Researcher: The target is a bacterial Trm112 family protein, with this sequence: MDRKLLDLLCSPDTRQPLSLLDSAGLEALNRAIAAGTVRKADGSTLAQPLREALVSRDRKQVFRVEDGIPVLLAEEAIDSSQVADFPAR

The starting nanobody, numbered sequentially along its chain, is: QVQLVESGGGSVQAGGSLRLSCAASGVTSGIISMGWFRQAPGKQREFVAAIWSADGSTYYADSVKGRFTITRDNAKNTMYLQMDSLKPEDTAVYYCNARREIRKGYEEHYWGQGTQVTVSS

Backbone model:
């Protein structure tokens, strides 16, 4: 993902700045997705693991990146509280 | 619509190995992942391992990482769990699980009847 693009990204509903989710956070999220315990804000589930994701500065929201394109919609937000042991920065 | 049949459970001494199998039949198109969960007496069911259909990537609970290996034979619609270096705390009923996407963003979960694994010290 282009670093200059990352500097401009904010959450669509909270306006929190977004950054690339670190590998430890991505692994924890993907483990929870595999366990079937993660839902997007619209209630739908994820059908595959994420290869990239963005996380809000407060680490409460995660947004998927699909083919290098961030999916920045409020209904696509993933509440990180669903992920047990979601790592701090 | 998806039927899951587990096999391979049993009793072993600590340090031993077991291999569980789960054969899927029925409407198997649309299965996005298969996995194993376990439930020990008096405890909640917990995630053990999963394998994704799309890319074969695997995920494990921290308690089994490095000791358990999940694999899948797509031609046979059969999933395996190789359990090595077994500990008494691995004693549980192990359940096969399949997640099938019925429409975008919505899935059904299918469960086997469970197979007992007992690890004695």
């Amino acid at each position: 993902m282009d670093r200059k693009l990352l500097d401009l990204l904010c959450s669509p509903d909270t306006r929190q700045p977004l950054s690339l989710l670190d590998s430890a956070g991505l692994e924890a999220l993907n483990r929870a997705i595999a366990a079937g315990t993660v839902r997007k804000a619209d209630g739908s589930t994820l059908a595959q693991p994420l290869r990239e994701a963005l996380v809000s500065r407060d680490r409460k929201q995660v947004f998927r990146v699909e083919d290098g394109i961030p999916v920045l919609l409020a209904e696509e937000a993933i509440d990180s509280s669903q992920v047990a042991d979601f790592p701090a920065r | 619509q998806v039927q899951l049949v587990e096999s391979g459970g049993g009793s072993v001494q600590a340090g031993g190995s077991l291999r569980l199998s789960c054969a899927a039949s029925g409407v198997t198109s649309g299965i996005i992942s298969m996995g194993w969960f376990r439930q020990a007496p008096g405890k909640q069911r917990e995630f053990v391992a999963a394998i994704w259909s799309a890319d074969g990537s695997t995920y494990y609970a921290d308690s089994v990482k490095g000791r358990f290996t999940i694999t899948r034979d797509n031609a046979k619609n059969t999933m395996y769990l190789q359990m090595d270096s077994l500990k008494p705390e691995d004693t549980a009923v192990y359940y096969c699980n399949a997640r099938r996407e019925i429409r975008k963003g919505y899935e059904e979960h299918y469960w086997g009847q469970g197979t007992q694994v007992t690890v004695s010290s």

Modeller: Every structure and every change in binding here is a prediction, not a measurement.

Researcher: Is swapping A54L and E107I into the nanobody harmful or helpful?

Modeller: Very harmful, by the prediction. In the starting design, our reference, CDR3 residue E107 lies against target T45 and hydrogen-bonds to it, while A54 in CDR2 only grazes target Q48. The mutant has no reliable placement. Isoleucine cannot make that side-chain hydrogen bond, which may matter, but either swap could be responsible.

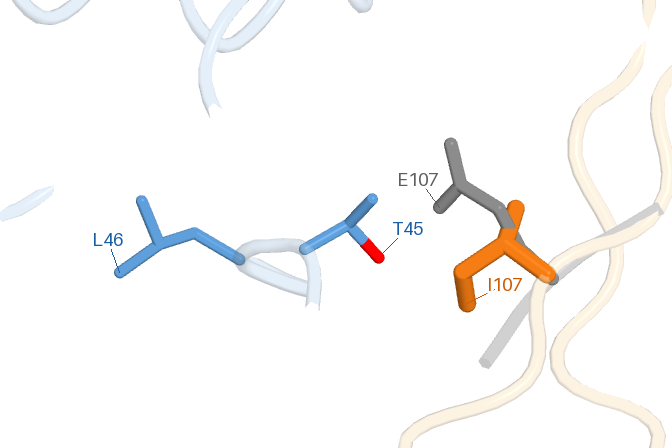
E107I near target T45 and L46, overlaid on the reference pose, with the old side chain gray, the new one orange and target residues blue. Throughout, dashed lines are the polar contacts of just the one model drawn; the text goes by what most predictions agree on, which may be fewer bonds.

Researcher: Evaluate S53V, A54I and S57G: better binder, worse binder, or equivalent?

Modeller: A better predicted binder, and the new reference. Within CDR2, the larger I54 rests against target Q48, which alanine hardly reached. Position 53 has no lasting contact either way, and G57 gives up a faint touch on target P49. The added packing plausibly helps, though its effect is not isolated.

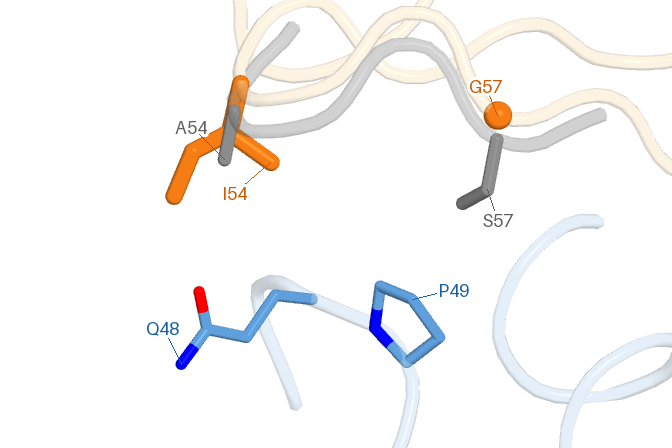
A54I and S57G beside target Q48 and P49.

Researcher: Does I54P with Y59Q tend to improve or spoil binding?

Modeller: It is expected to spoil it badly. Y59 in CDR2 spreads across target N30, R31, A34 and P49, spanning a helix and a loop. The mutant's pose is uncertain, but glutamine lacks that broad ring, and proline could distort CDR2 where I54 meets target Q48.

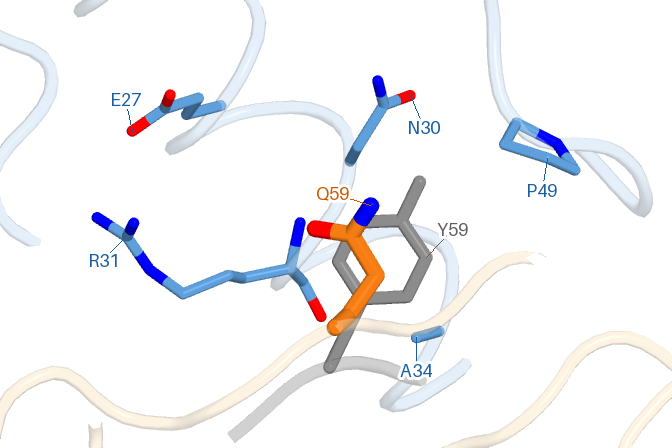
Y59Q among target E27, N30, R31, A34 and P49.

Researcher: Are W52I, Y59H and E101I harmful or helpful?

Modeller: Very harmful, apparently, with no convincing complex predicted. W52 in CDR2 covers target I33, A34, A47, Q48 and P49, while E101 in CDR3 just brushes A47. Shrinking both W52 and Y59 probably removes much of the binder's central packing surface.

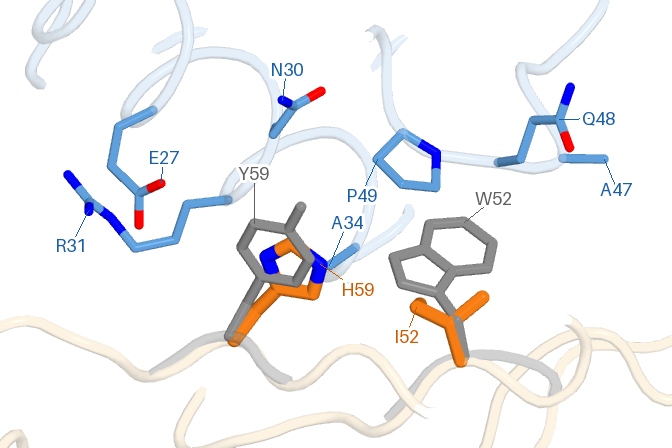
W52I and Y59H overlaid on the reference pose, near target R31, A34, Q48 and P49.

Researcher: Is the mutant with W52L, I54Q and H109Y better, worse or equivalent?

Modeller: Far worse in the prediction, and without a settled pose. Leucine may be a poor substitute for the flat face of W52. However, the binder also changes I54, which meets target Q48, and CDR3 residue H109, which skims target G36, so the cause is unclear.

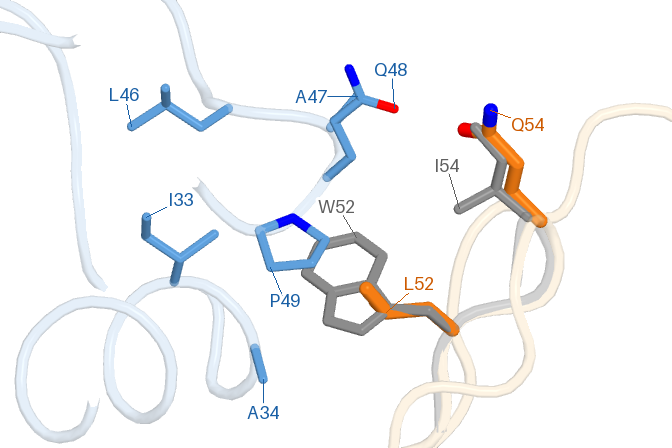
W52L and I54Q overlaid on the reference pose, beside target I33, A34, Q48 and P49.

Researcher: Would D55W with R99F improve or spoil binding?

Modeller: It is predicted to spoil it severely. R99 in CDR3 hydrogen-bonds to the target backbone at I33, A34 and L46 and leans on G36, whereas D55 in CDR2 scarcely reaches target P49. No dependable pose emerges. Arginine suits exposed backbone carbonyls because it donates hydrogen bonds, which a phenylalanine side chain cannot do.

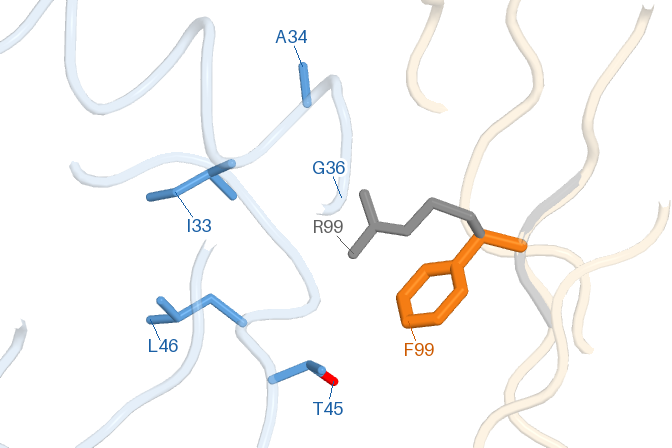
R99F overlaid on the reference pose, with target I33, A34, G36 and L46.

Researcher: Do Y59W and R99L harm or help?

Modeller: They greatly harm predicted binding, leaving the placement unresolved. Leucine cannot replace the hydrogen bonds from R99 to the target backbone either. Tryptophan keeps position 59 aromatic, but may be too bulky beside the target helix.

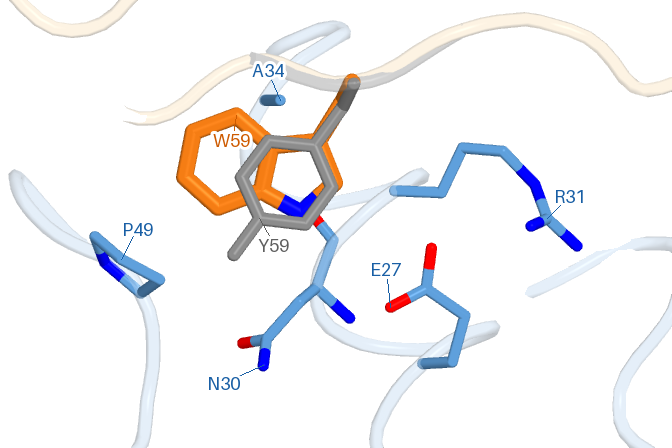
Y59W overlaid on the reference pose, near target N30, R31, A34 and P49.

Researcher: Evaluate I32Y with Y59D: better, worse or equivalent?

Modeller: A much worse binder as modelled, with no trustworthy pose. I32 in CDR1 sits against target A47, where tyrosine might crowd it. Aspartate removes the ring at position 59, and any attraction to target R31 seems insufficient to rescue the pair.

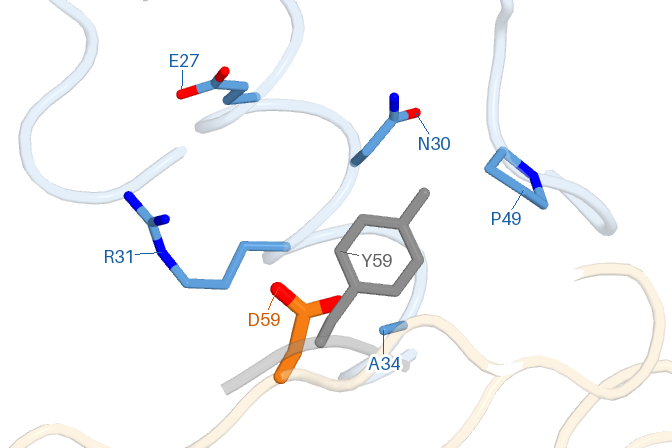
Y59D with target E27, N30, R31, A34 and P49.

Researcher: Could you tell me whether I54Y with Y59F improves or spoils binding?

Modeller: It spoils predicted binding considerably. Y54 keeps the contact with target Q48 and adds P49. F59 still meets target N30, A34 and P49, but loses R31. That suggests a role for the hydroxyl of Y59, although the bulkier residue at 54 could also be at fault.

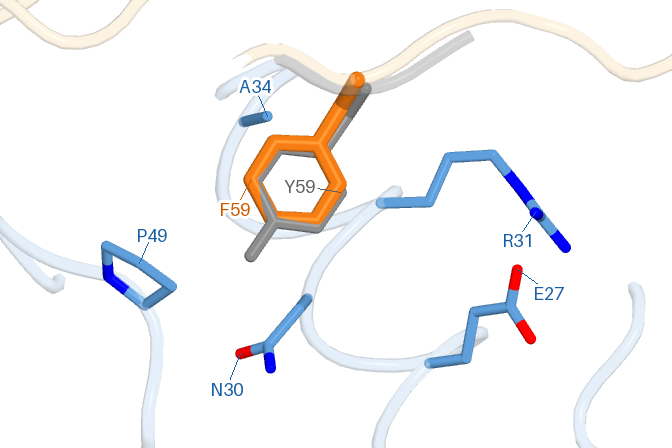
Y59F beside target N30, R31, A34 and P49.

Researcher: Is G105E with E107P harmful or helpful?

Modeller: Strongly harmful, the prediction says, and the mutant cannot be placed reliably. G105 in CDR3 makes a backbone-to-backbone hydrogen bond with target T45, and E107 rests on the same threonine. Replacing flexible glycine and adding rigid proline may prevent the loop shape that this pairing needs.

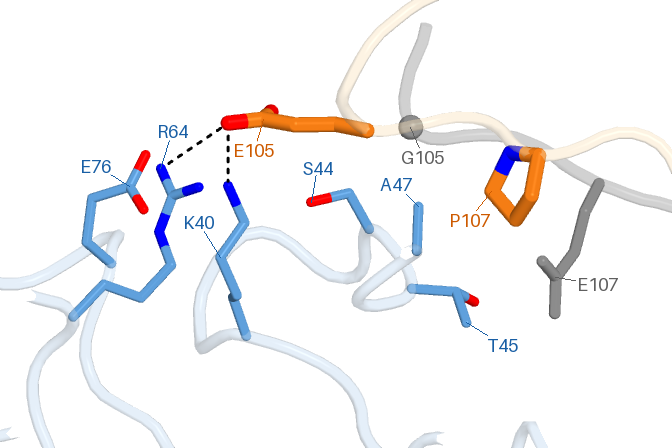
G105E and E107P with target residues including S44, T45 and A47.

Researcher: Do Y59F, G105L and H109S make a better, worse or equivalent binder?

Modeller: A far worse one, as computed, with an uncertain pose. The swaps remove the Y59 hydroxyl, the glycine paired with target T45 and the histidine near target G36. Both mutants carrying Y59F fare poorly, but neither tests it alone.

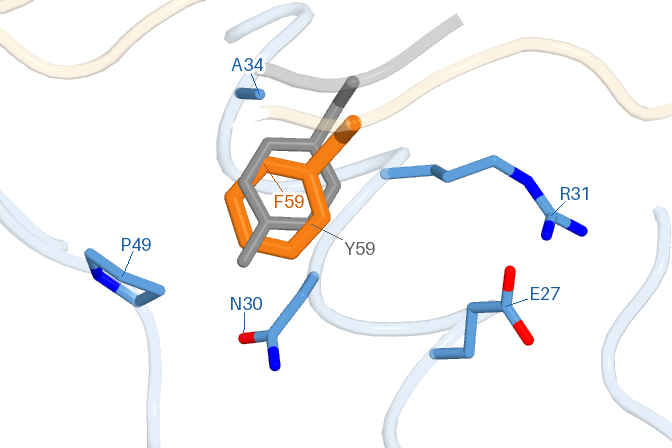
Y59F amid target E27, N30, R31, A34 and P49.

Researcher: Do I32V, Y59R and E101G tend to improve binding or spoil it?

Modeller: They are expected to spoil it badly, and no clear arrangement emerges. Positions 32 and 101 both shrink beside target A47. Arginine at 59 would bring positive charge near target R31, so repulsion may add to the loss of the ring.

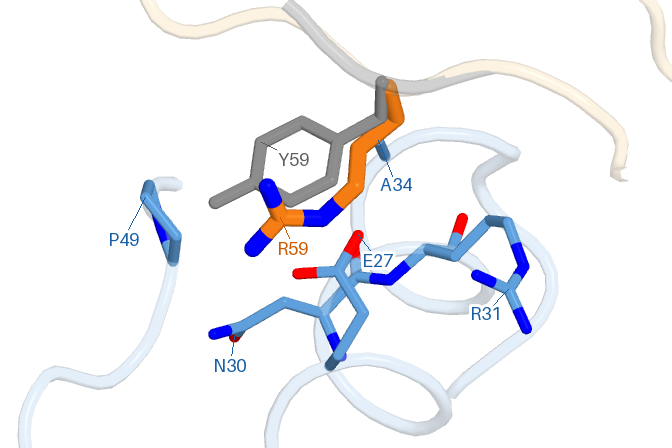
Y59R overlaid on the reference pose, beside target E27, R31 and A34.

Researcher: Are G105I, Y106R and E107P harmful or helpful?

Modeller: Very harmful to modelled binding. This whole CDR3 stretch faces target T45, although Y106 only brushes it. With no credible pose to inspect, I can only infer that branched isoleucine and proline restrict the backbone that pairs with that threonine.

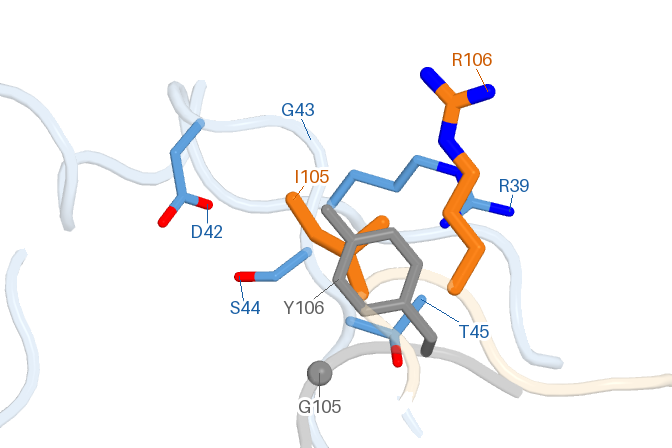
G105I and Y106R overlaid on the reference pose, near target G43, S44 and T45.

Researcher: Evaluate R99Y with G105D: better, worse or equivalent?

Modeller: Far worse by prediction, with the placement in doubt. Both original residues hydrogen-bond to the target backbone. Tyrosine's hydroxyl is unlikely to reproduce arginine's reach from target I33 to L46, and aspartate lacks glycine's freedom to bend.

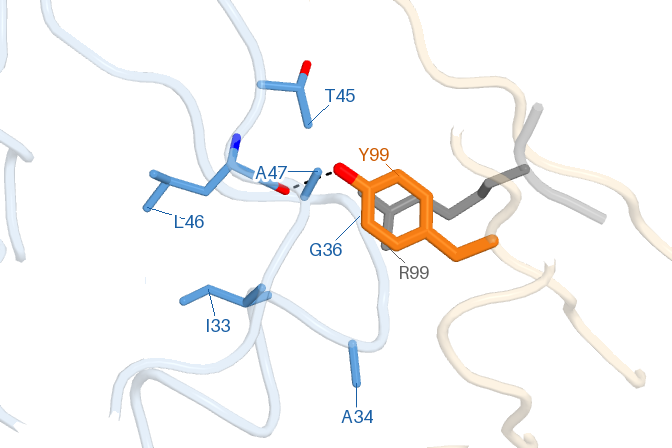
R99Y among target I33, A34, G36 and L46.

Researcher: Would E101R with G105S improve or spoil binding?

Modeller: It spoils it greatly in the prediction, and the binder adopts a different pose. R101, whose predecessor grazed target A47, forms a salt bridge with target D67 and a hydrogen bond to the E66 backbone. S105 leaves target T45 for glancing contacts with R64, V71, L73 and E76. New polar contacts elsewhere apparently do not make up for the original fit.

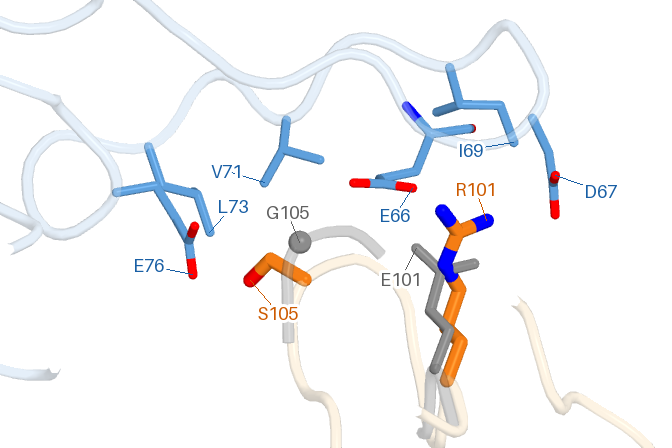
G105S and E101R near target E66, D67, V71 and L73, with the old binder overlaid on the new pose.

Researcher: Is W52F with G57E harmful or helpful?

Modeller: Helpful, according to the prediction, so this mutant becomes the reference. F52 keeps target A34, Q48 and P49 while giving up I33 and A47. E57 forms a salt bridge with target R51, where glycine had no stable contact, and binder D55 joins it. Binder H109 settles against target G36, and I54 loses its packing with target Q48. The charge pairing may drive the gain while the smaller ring suffices, but the swaps are not separated.

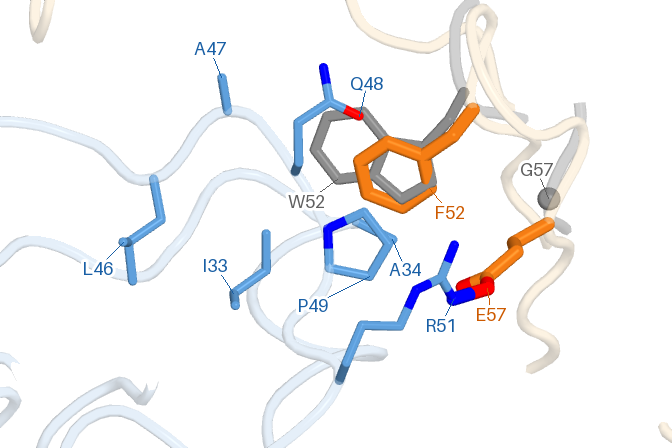
W52F and G57E with target A34, Q48, P49 and R51.

Researcher: Is the mutant with R99S and H109Q better, worse or equivalent?

Modeller: Much worse as predicted, and without a dependable pose. Both original residues contact target G36, and R99 bonds to the target backbone at I33 and L46. Serine is polar but probably too short to span that gap.

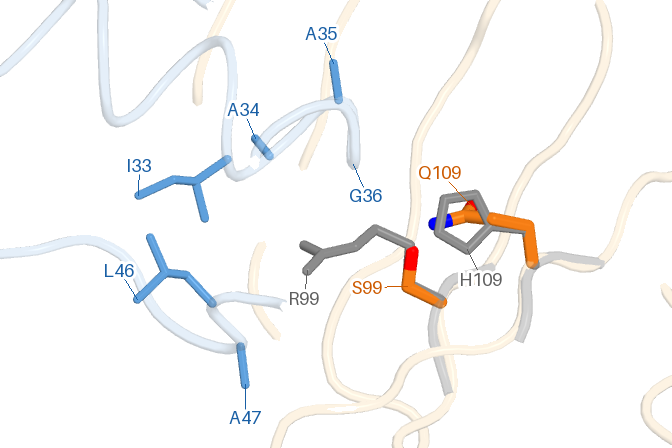
R99S and H109Q overlaid on the reference pose, near target I33, G36 and L46.

Researcher: Does S33N with D55G tend to improve or spoil binding?

Modeller: It is predicted to improve it, and both swaps enter the reference. In CDR1, S33 hardly reached target A34, whereas the longer N33 hydrogen-bonds to its backbone. Binder Y59 also gains contact with target E27. The salt bridges from binder D55 and E57 to target R51 disappear, as do the bridge from binder K65 to target E27 and the packing of H109 against target G36. The new hydrogen bond may outweigh those losses, or glycine may ease CDR2.

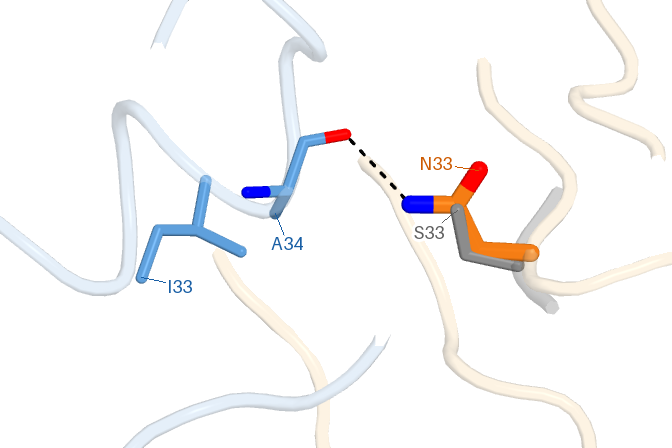
S33N beside target I33 and A34.

Researcher: Are I32F and E107F harmful or helpful?

Modeller: Very harmful, as computed. F32 still meets target A47, and F107 shifts there too, abandoning the hydrogen bond and packing with target T45. Binder F52 loses target I33 and Q48, while R99 trades its bond to target L46 for one to A34. The added rings may be nudging the interface out of position.

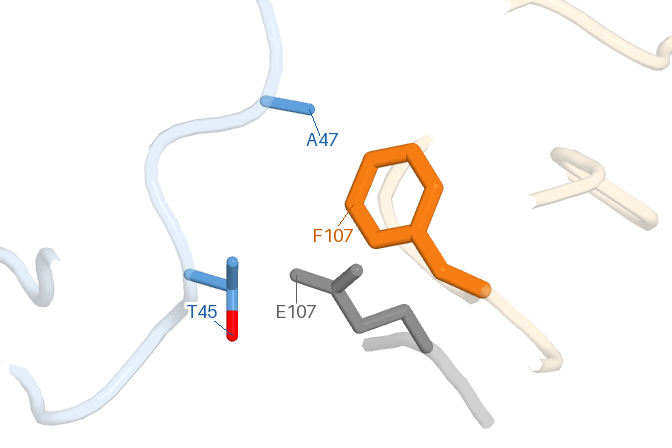
E107F with target T45 and A47.

Researcher: Which design is best overall?

Modeller: The one carrying S33N, W52F, S53V, A54I, D55G and S57E relative to the start. It is predicted to bind far better than the starting nanobody, with a confidently modelled interface: QVQLVESGGGSVQAGGSLRLSCAASGVTSGIINMGWFRQAPGKQREFVAAIFVIGGETYYADSVKGRFTITRDNAKNTMYLQMDSLKPEDTAVYYCNARREIRKGYEEHYWGQGTQVTVSS

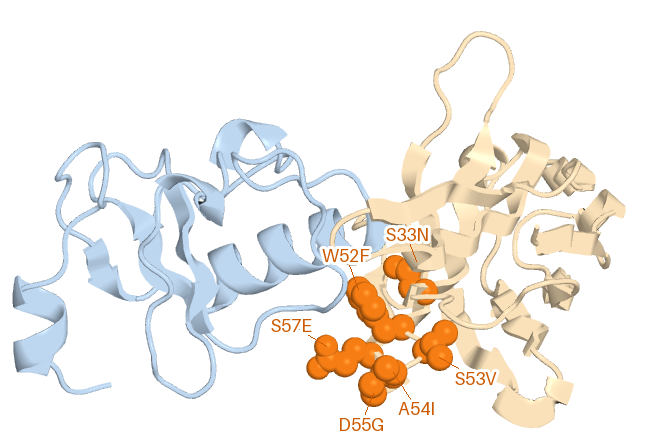
The final complex, with the target pale blue, the binder pale orange and side chains that differ from the start as orange spheres.

Researcher: What does this target want from a binder?

Modeller: The predictions favor aromatic cover around target A34 and P49, from phenylalanine or tryptophan at binder position 52 and tyrosine at 59. Framework F37 and F47 extend that cover to target A35, binder D62 pairs with target R31, and binder I32 meets target A47. They also favor hydrogen bonds to the target backbone from N33 and R99, with G105 and E107 holding target T45. Salt bridges to target R51 appear dispensable.

Because the swaps come in groups, individual blame is uncertain. Still, the predictions argue against replacing binder I32, Y59, R99, G105 or E107, or making position 52 aliphatic. They favor keeping that core and making modest changes at 33 and along the CDR2 edge from 53 to 57.